Biochemist: A histidine sits beside two acidic residues at the start of one helix of this target, a bacterial HTH ArsR-type domain-containing protein. Our binder is a nanobody, and both chains are numbered sequentially, without an antibody scheme.

The target: MKRDIQKQNEEKLCFELAEFFKIFSDSTRIRILNLLKRQELSVGDIAEELKMHQSAISHQLRILKQSRLVKVRREGKNSFYSLDDEHIEIILQYGIDHINERGK

The starting nanobody: QVQLVESGGGLVQAGGTLKLSCAASGSTIIYLAMAWYRQAPGKQRELVASIFVGGATYYADSVKGRFTISKDNAENTLYLRMNSLKPEDTAVYYCKALYFAGGRLNKYWGQGTQVTVSS

Modelled complex:
Amino acid sequence: MKRDIQKQNEEKLCFELAEFFKIFSDSTRIRILNLLKRQELSVGDIAEELKMHQSAISHQLRILKQSRLVKVRREGKNSFYSLDDEHIEIILQYGIDHINERGK
Amino acid sequence: QVQLVESGGGLVQAGGTLKLSCAASGSTIIYLAMAWYRQAPGKQRELVASIFVGGATYYADSVKGRFTISKDNAENTLYLRMNSLKPEDTAVYYCKALYFAGGRLNKYWGQGTQVTVSS
Repeated sequence: MKRDIQKQNEEKLCFELAEFFKIFSDSTRIRILNLLKRQELSVGDIAEELKMHQSAISHQLRILKQSRLVKVRREGKNSFYSLDDEHIEIILQYGIDHINERGK
Repeated sequence: QVQLVESGGGLVQAGGTLKLSCAASGSTIIYLAMAWYRQAPGKQRELVASIFVGGATYYADSVKGRFTISKDNAENTLYLRMNSLKPEDTAVYYCKALYFAGGRLNKYWGQGTQVTVSS
């Protein structure tokens, strides 16, 4: 009984972890998230910084917003995006640090 | 829905110790990442400490070595032990729970408990 419940909980955790990592499995989404660390940017600013079309950036921001990894603040006609939670920055930085240490 | 209720705040002299509790209901905390935040008067709310599902912890530099975050899964309660308290630790402390499900990051906040550190 208790062992079966633990196994079910581990499988559920792995499923949700896989869903979470799918959001991070796109290099454009990672670039957007990394760019938004400690700052707030419009779609146009992000598109300019990444040298990509605004439509492509808007599409990725919609995915990130739906998953609640980014939030939007509206000011007149402008929409400004930032990371929704401080833990997103922590996770990104941990990944960056780990990858940089893979060299040895 | 997850509900979080903080307790254990109060007035304490500088150098003192305080232990905050955050009782959770509506879900077990076993599968939740949890955190403590604080907001001092006139300042933005800031992350103080986090504990992830697997037990890994994170601390803001301003509290490293002085504060300890922990979970008691059997009591469904998150704790923050605060040692060597300073007047700048004075703030309302908030409990937060988060988890990823349904394709999105889900977040829940408590209503806060006041900590006041006198010099």

How do they meet?

Structural biologist: That histidine, the target's His87, touches the binder's Tyr37, Ser50, Phe52 and Leu98. CDR3 also reaches the target's Phe20, Ser67, Arg68, Asp84 and Asp85. Every structure and binding effect here is computed, not measured. Each mutant alters the template, the best nanobody so far, and is compared with it.

Biochemist: Take leucine 105 to phenylalanine, in CDR3. The leucine lies against the target's Arg68 and Asp85, with a backbone hydrogen bond to Ser67.

Structural biologist: Predicted binding is sharply reduced, and no reliable docking emerges. The larger, rigid ring may be hard to accommodate beside that backbone pairing.

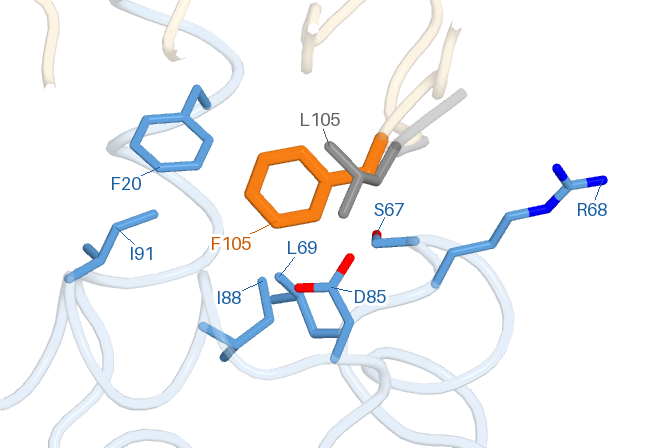
Leucine 105 to phenylalanine near the target's Ser67, Arg68 and Asp85, with the old side chain gray, the new one orange and target residues blue. In every panel, a dashed line is a polar contact in that particular model; a bond that most other predictions lack is treated as absent in the text.

Biochemist: What about phenylalanine 52 to arginine with tyrosine 58 to tryptophan? These CDR2 rings rest on the target's His87 and Ile90, respectively.

Structural biologist: The pair is predicted to destabilize the complex severely. The binder's placement becomes uncertain. Charge on a largely nonpolar patch or tryptophan's bulk could be responsible.

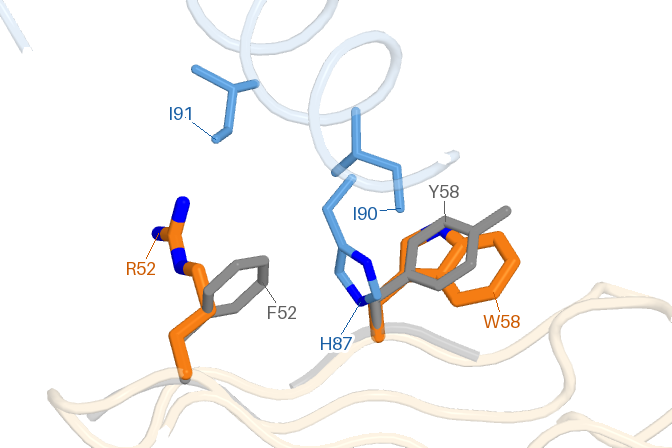
Phenylalanine 52 to arginine and tyrosine 58 to tryptophan, laid onto the template's pose near the target's His87, Ile90 and Ile91.

Biochemist: And glycine 102 to aspartate, where CDR3 just grazes the target's Glu16?

Structural biologist: Predicted binding is essentially unchanged, so the template stays. The aspartate brings a like charge near Glu16, but water probably screens the repulsion at this edge.

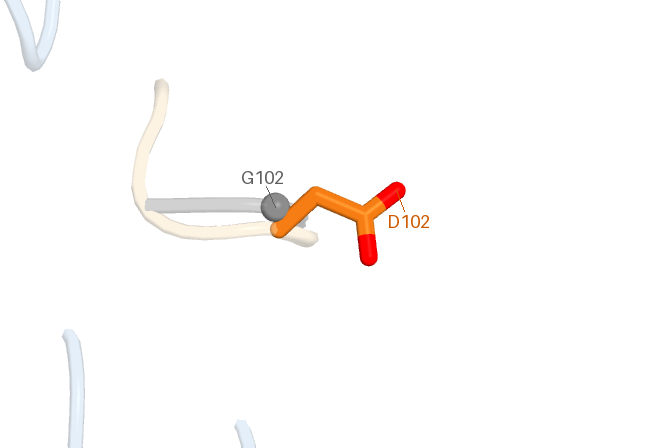
Glycine 102 to aspartate, with no target residue close enough to draw.

Biochemist: Suppose we combine phenylalanine 52 to aspartate with lysine 96 to leucine. The ring contacts the target's His87, and the CDR3 lysine forms a salt bridge with its Asp85.

Structural biologist: That mutant comes out far behind in the prediction, without a dependable binding mode. It removes both an aromatic surface and a complementary charge, and either loss might matter.

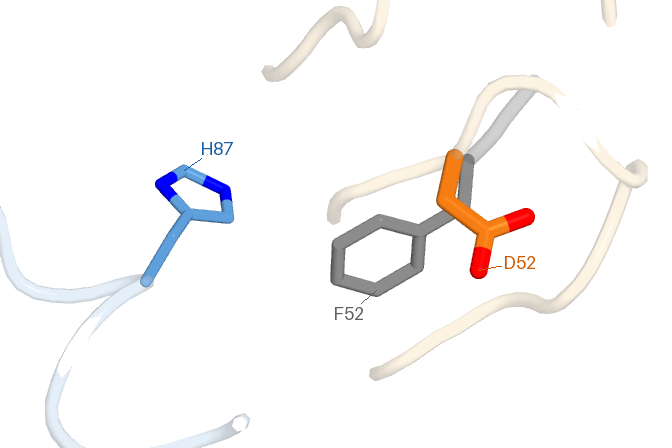
Phenylalanine 52 to aspartate, laid onto the template's pose beside the target's His87.

Biochemist: How about phenylalanine 100 to serine with leucine 105 to aspartate? The CDR3 ring touches the target's Glu19, Phe20, Ile23 and Ser67, while the leucine meets Ser67, Arg68 and Asp85.

Structural biologist: Together they are expected to reduce affinity greatly. No trustworthy arrangement is found. Small polar side chains presumably cannot replace the hydrophobic packing, though the mutations' separate effects are unknown.

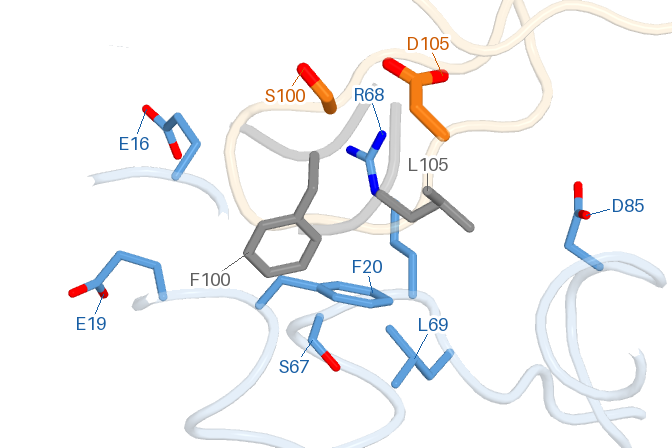
Phenylalanine 100 to serine and leucine 105 to aspartate, laid onto the template's pose near the target's Phe20, Ser67, Arg68 and Asp85.

Biochemist: Tyrosine 99, in CDR3, has no consistent contact with the target. What does tyrosine 99 to valine do?

Structural biologist: Predicted binding is improved, and this becomes the template. Valine makes no lasting contact either, so the contacts offer no explanation. Its branched side chain might favor an extended backbone that positions its neighbors.

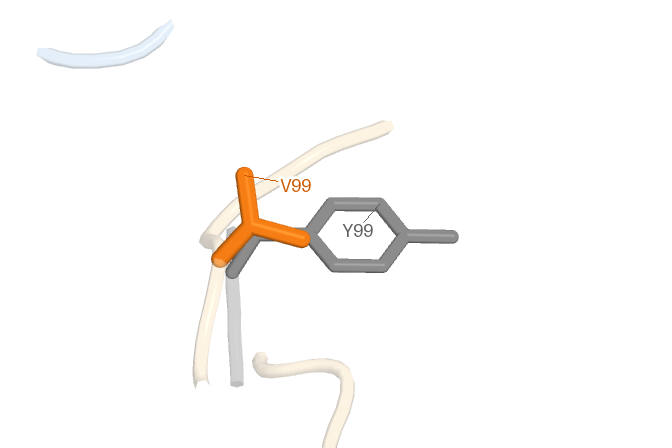
Tyrosine 99 to valine, with no target residue within drawing range.

Biochemist: Consider alanine 101 to serine with asparagine 106 to aspartate. These CDR3 residues only brush the target's Glu16 and Arg68, respectively.

Structural biologist: The prediction puts this about level with the template, which we keep. Ser101 still skims Glu16, and Asp106 gains a salt bridge to Arg68. However, the binder's Leu105 loses its packing on the target's Arg68 and Asp85, so gains and losses may cancel.

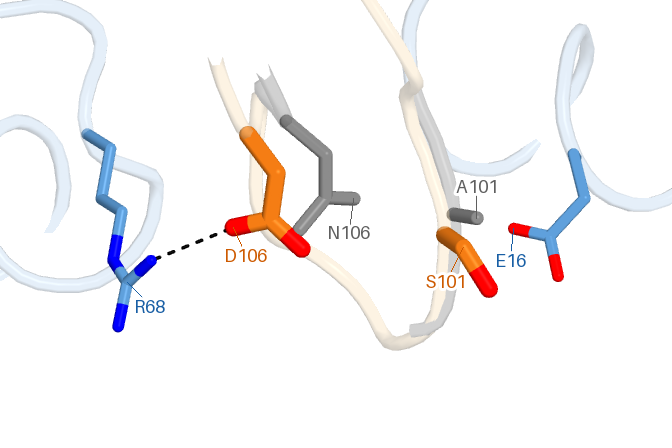
Alanine 101 to serine and asparagine 106 to aspartate, beside the target's Glu16 and Arg68.

Biochemist: In CDR1, what of threonine 28 to asparagine with tyrosine 31 to phenylalanine? The threonine has no regular partner, and the tyrosine lies on the target's Asn9 and Leu13.

Structural biologist: This is predicted to boost binding greatly, and both mutations enter the template. Asn28 lightly touches the target's Asn9 and Lys12, while Phe31 has no persistent contact. The binder's Ile30 and Val53 now meet the target's Leu13, and its Leu32 reaches Phe20. The loop seems to resettle with better hydrophobic packing, though neither mutation can be credited alone.

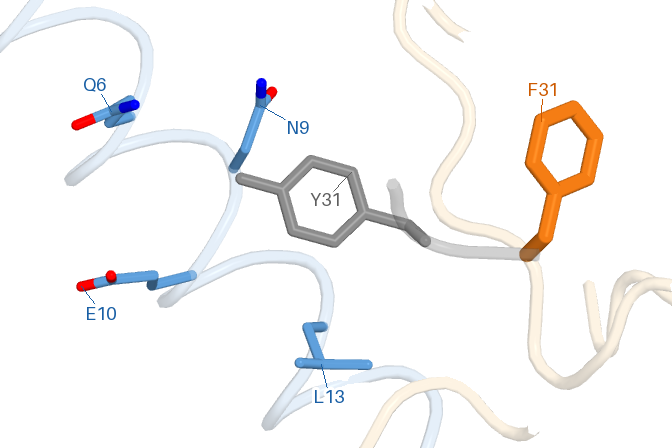
Tyrosine 31 to phenylalanine near the target's Gln6, Asn9, Glu10 and Leu13.

Biochemist: Then valine 53 to alanine with leucine 98 to phenylalanine? The CDR2 valine covers part of the target's Leu13, and the CDR3 leucine part of His87.

Structural biologist: It falls well behind in the prediction. Ala53 no longer reaches Leu13. Phe98 stays on His87, but the binder's Lys96 loses a salt bridge that the template makes to the target's Glu86. Lost packing, crowding by the ring, or both could explain it.

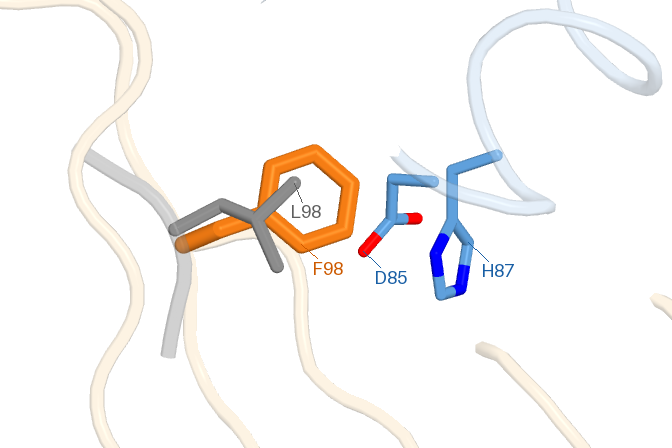
Leucine 98 to phenylalanine beside the target's Asp85 and His87.

Biochemist: What happens with isoleucine 29 to leucine and leucine 98 to serine? The CDR1 isoleucine makes no sustained target contact, while the leucine sits against the target's His87.

Structural biologist: Predicted binding is reduced. Leu29 stays off the interface, and Ser98 scarcely reaches the target's Asp85 and His87. The binder's Tyr37 also slips off His87 as its Ala33 moves in. Serine is probably too small to fill the space, although position 29 may contribute.

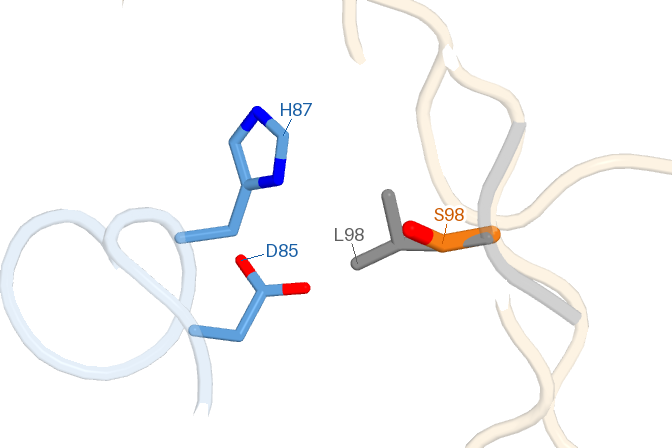
Leucine 98 to serine beside the target's Asp85 and His87.

Biochemist: Now pair valine 53 to tyrosine with leucine 105 to phenylalanine. The valine touches the target's Leu13, and the leucine Ser67 and Arg68.

Structural biologist: The combination is predicted to diminish binding. Tyr53 keeps Leu13, and Phe105 retains the backbone bond while reaching the target's Phe20, Leu69 and Ile88. Yet the binder's Leu32 leaves Phe20, and Lys96 parts from the target's Glu86. The added bulk may gain its contacts by displacing others.

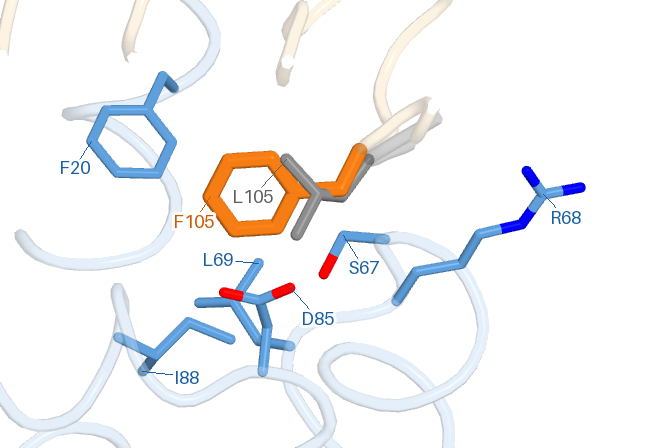
Leucine 105 to phenylalanine among the target's Phe20, Ser67, Arg68, Leu69 and Ile88.

Biochemist: Leucine 32 in CDR1 leans on the target's Phe20. How does leucine 32 to serine fare?

Structural biologist: It is expected to reduce affinity. Serine loses touch with the target, and although the binder's Phe100 picks up the target's Ile23, that apparently fails to repay the lost nonpolar cover on Phe20.

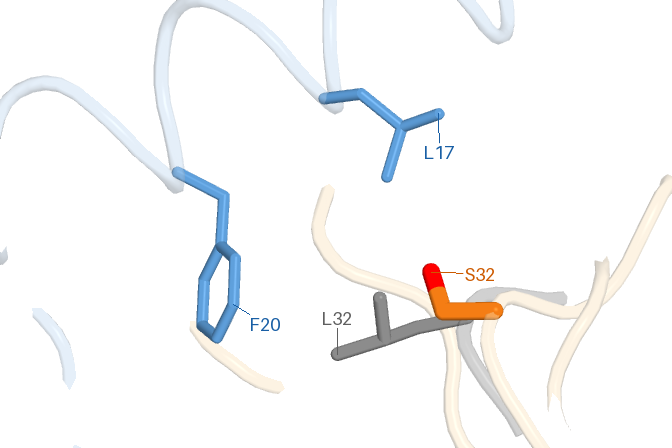
Leucine 32 to serine near the target's Leu17 and Phe20.

Biochemist: And asparagine 28 to phenylalanine, where the binder lightly meets the target's Asn9 and Lys12?

Structural biologist: Predicted binding hardly moves, and the template stands. The ring finds no stable partner, which suggests that the asparagine's glancing contacts add little.

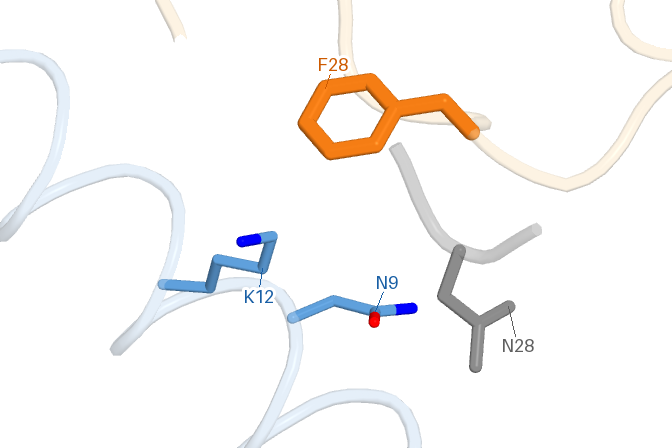
Asparagine 28 to phenylalanine near the target's Asn9 and Lys12.

Biochemist: Take lysine 96 to valine with phenylalanine 100 to tyrosine. The lysine bridges to the target's Asp85 and Glu86, and the ring lies on Glu19 and Phe20.

Structural biologist: This mutant comes out behind in the prediction. Tyr100 keeps the ring's partners, but Val96 has none, and the binder's Lys107 switches its salt bridge from the target's Asp84 to Asp85. Losing a positive charge at this acidic patch is the likelier cause, though the new hydroxyl cannot be excluded.

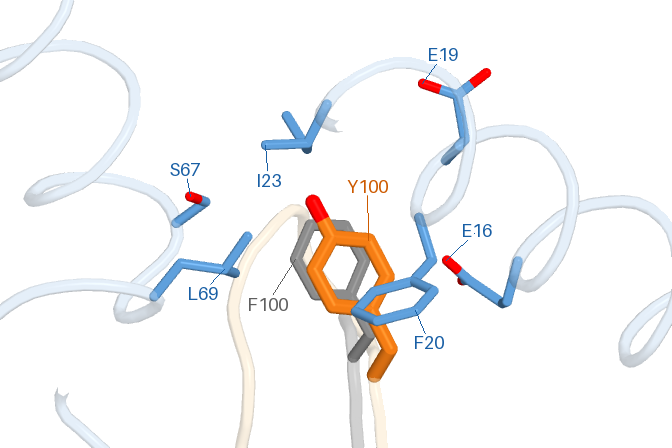
Phenylalanine 100 to tyrosine near the target's Glu16, Glu19, Phe20 and Ile23.

Biochemist: What about phenylalanine 100 to arginine alone, replacing the ring on the target's Glu19 and Phe20?

Structural biologist: Predicted binding drops steeply. Arginine lies along the target's Glu16, Glu19 and Phe20 without forming a salt bridge. Despite the glutamates, this spot seems to prefer a hydrophobic ring to a charge that is costly to bury.

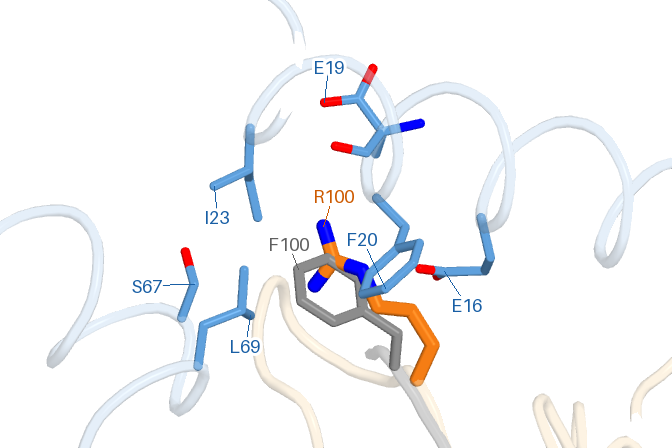
Phenylalanine 100 to arginine near the target's Glu16, Glu19, Phe20 and Ile23.

Biochemist: How about asparagine 28 to serine with glycine 55 to aspartate? The asparagine grazes the target's Asn9 and Lys12, and the CDR2 glycine has no settled contact.

Structural biologist: Expected affinity is about the same, so neither is adopted. Ser28 makes a backbone hydrogen bond to Asn9, and Asp55 stays clear of the target. Both positions appear peripheral.

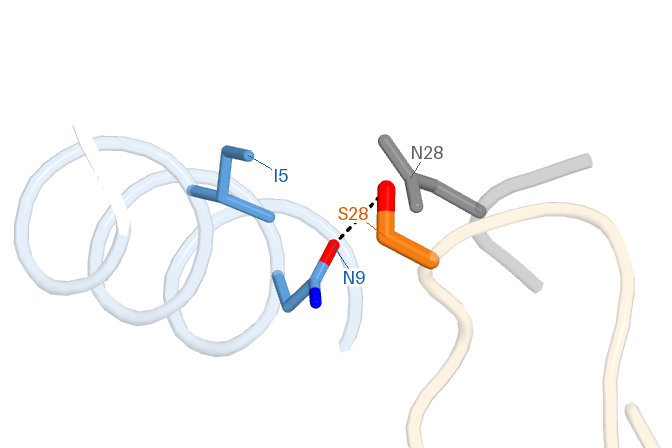
Asparagine 28 to serine near the target's Ile5 and Asn9.

Biochemist: And asparagine 28 to aspartate with phenylalanine 52 to tyrosine? The asparagine skims the target's Asn9 and Lys12, while the ring now spans His87, Ile90 and Ile91.

Structural biologist: They are predicted to destabilize the complex markedly. Asp28 is out of contact, Tyr52 keeps the same partners, and the binder's Lys96 loses the target's Glu86. These changes hardly explain so large an effect. A hydroxyl may be unwelcome near the isoleucines, but the new charge could also matter.

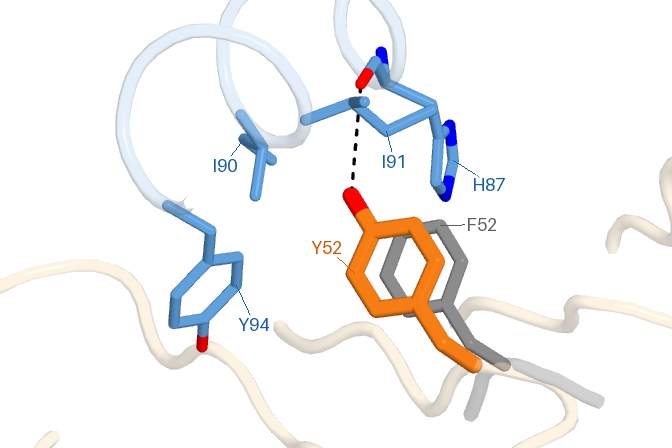
Phenylalanine 52 to tyrosine near the target's His87, Ile90, Ile91 and Tyr94.

Biochemist: In CDR1, isoleucine 30 rests on the target's Asn9 and Leu13. What does isoleucine 30 to arginine give?

Structural biologist: A large loss of predicted binding. Arginine holds no contact, and the binder's Leu32, Lys96 and Asn106 lose the target's Phe20, Glu86 and Arg68, respectively. The isoleucine probably anchors the loop in a way that supports distant contacts too.

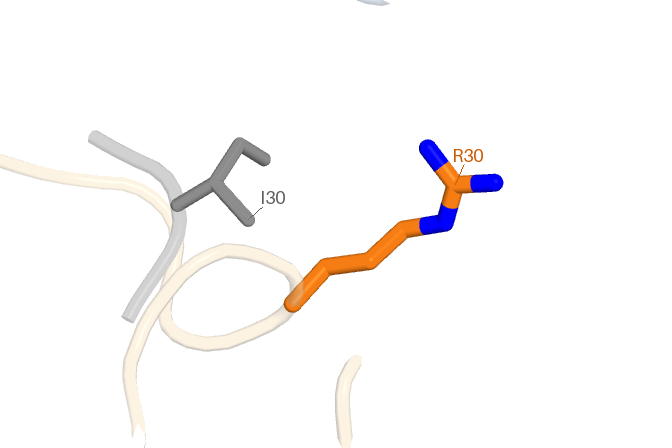
Isoleucine 30 to arginine, with the old binder laid onto the new pose and no target residue close enough to draw.

Biochemist: What of isoleucine 30 to glutamate with asparagine 106 to serine? The isoleucine meets the target's Asn9 and Leu13, and the asparagine now hydrogen-bonds to Arg68.

Structural biologist: The pair is predicted to diminish binding heavily. Glu30 is disengaged, Ser106 only brushes Arg68, and the binder's Leu32 and Lys96 again lose their hold on the target's Phe20 and Glu86. The resemblance to the arginine mutant suggests that either charge suits position 30 poorly, although the lost hydrogen bond may add to the cost.

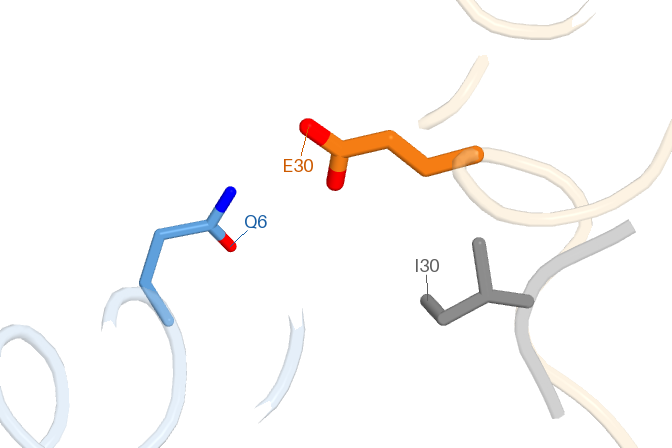
Isoleucine 30 to glutamate near the target's Gln6, with the old binder laid onto the new pose.

Biochemist: Which design is best overall?

Structural biologist: The template carrying threonine 28 to asparagine, tyrosine 31 to phenylalanine and tyrosine 99 to valine. It comes out far ahead of the start in the prediction, with a confidently modelled interface.

Its sequence: QVQLVESGGGLVQAGGTLKLSCAASGSNIIFLAMAWYRQAPGKQRELVASIFVGGATYYADSVKGRFTISKDNAENTLYLRMNSLKPEDTAVYYCKALVFAGGRLNKYWGQGTQVTVSS

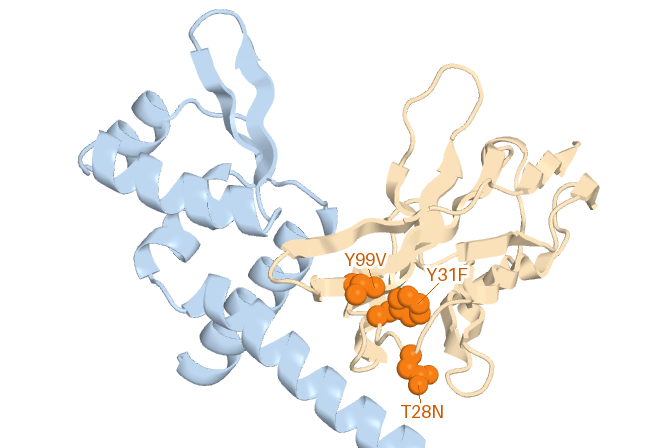
The whole final complex, with the target pale blue, the binder pale orange and the side chains that differ from the start as orange spheres.

Biochemist: So what does this target want from a binder?

Structural biologist: The predictions favor well-fitted hydrophobic side chains along its helices: the binder's Ile30 and Val53 on the target's Leu13, Leu32 and Phe100 on Phe20, and Phe52 and Leu98 around His87. They also favor positive charges, Lys96 and Lys107, facing the target's Asp84, Asp85 and Glu86, and a leucine at 105 whose backbone pairs with Ser67. Single mutations support positions 30, 32, 100 and 105 most directly, while the rest depend on paired mutations or modelled contacts.

Binder positions 55, 101 and 102 tolerate the substitutions tried, as 28 does for phenylalanine and serine, and residues outside the interface, such as 99, can still help. The predictions argue against charge at 30 or 100, serine at 32 or 98, removing the lysine at 96, and a bulky ring at 105, even where it adds contacts.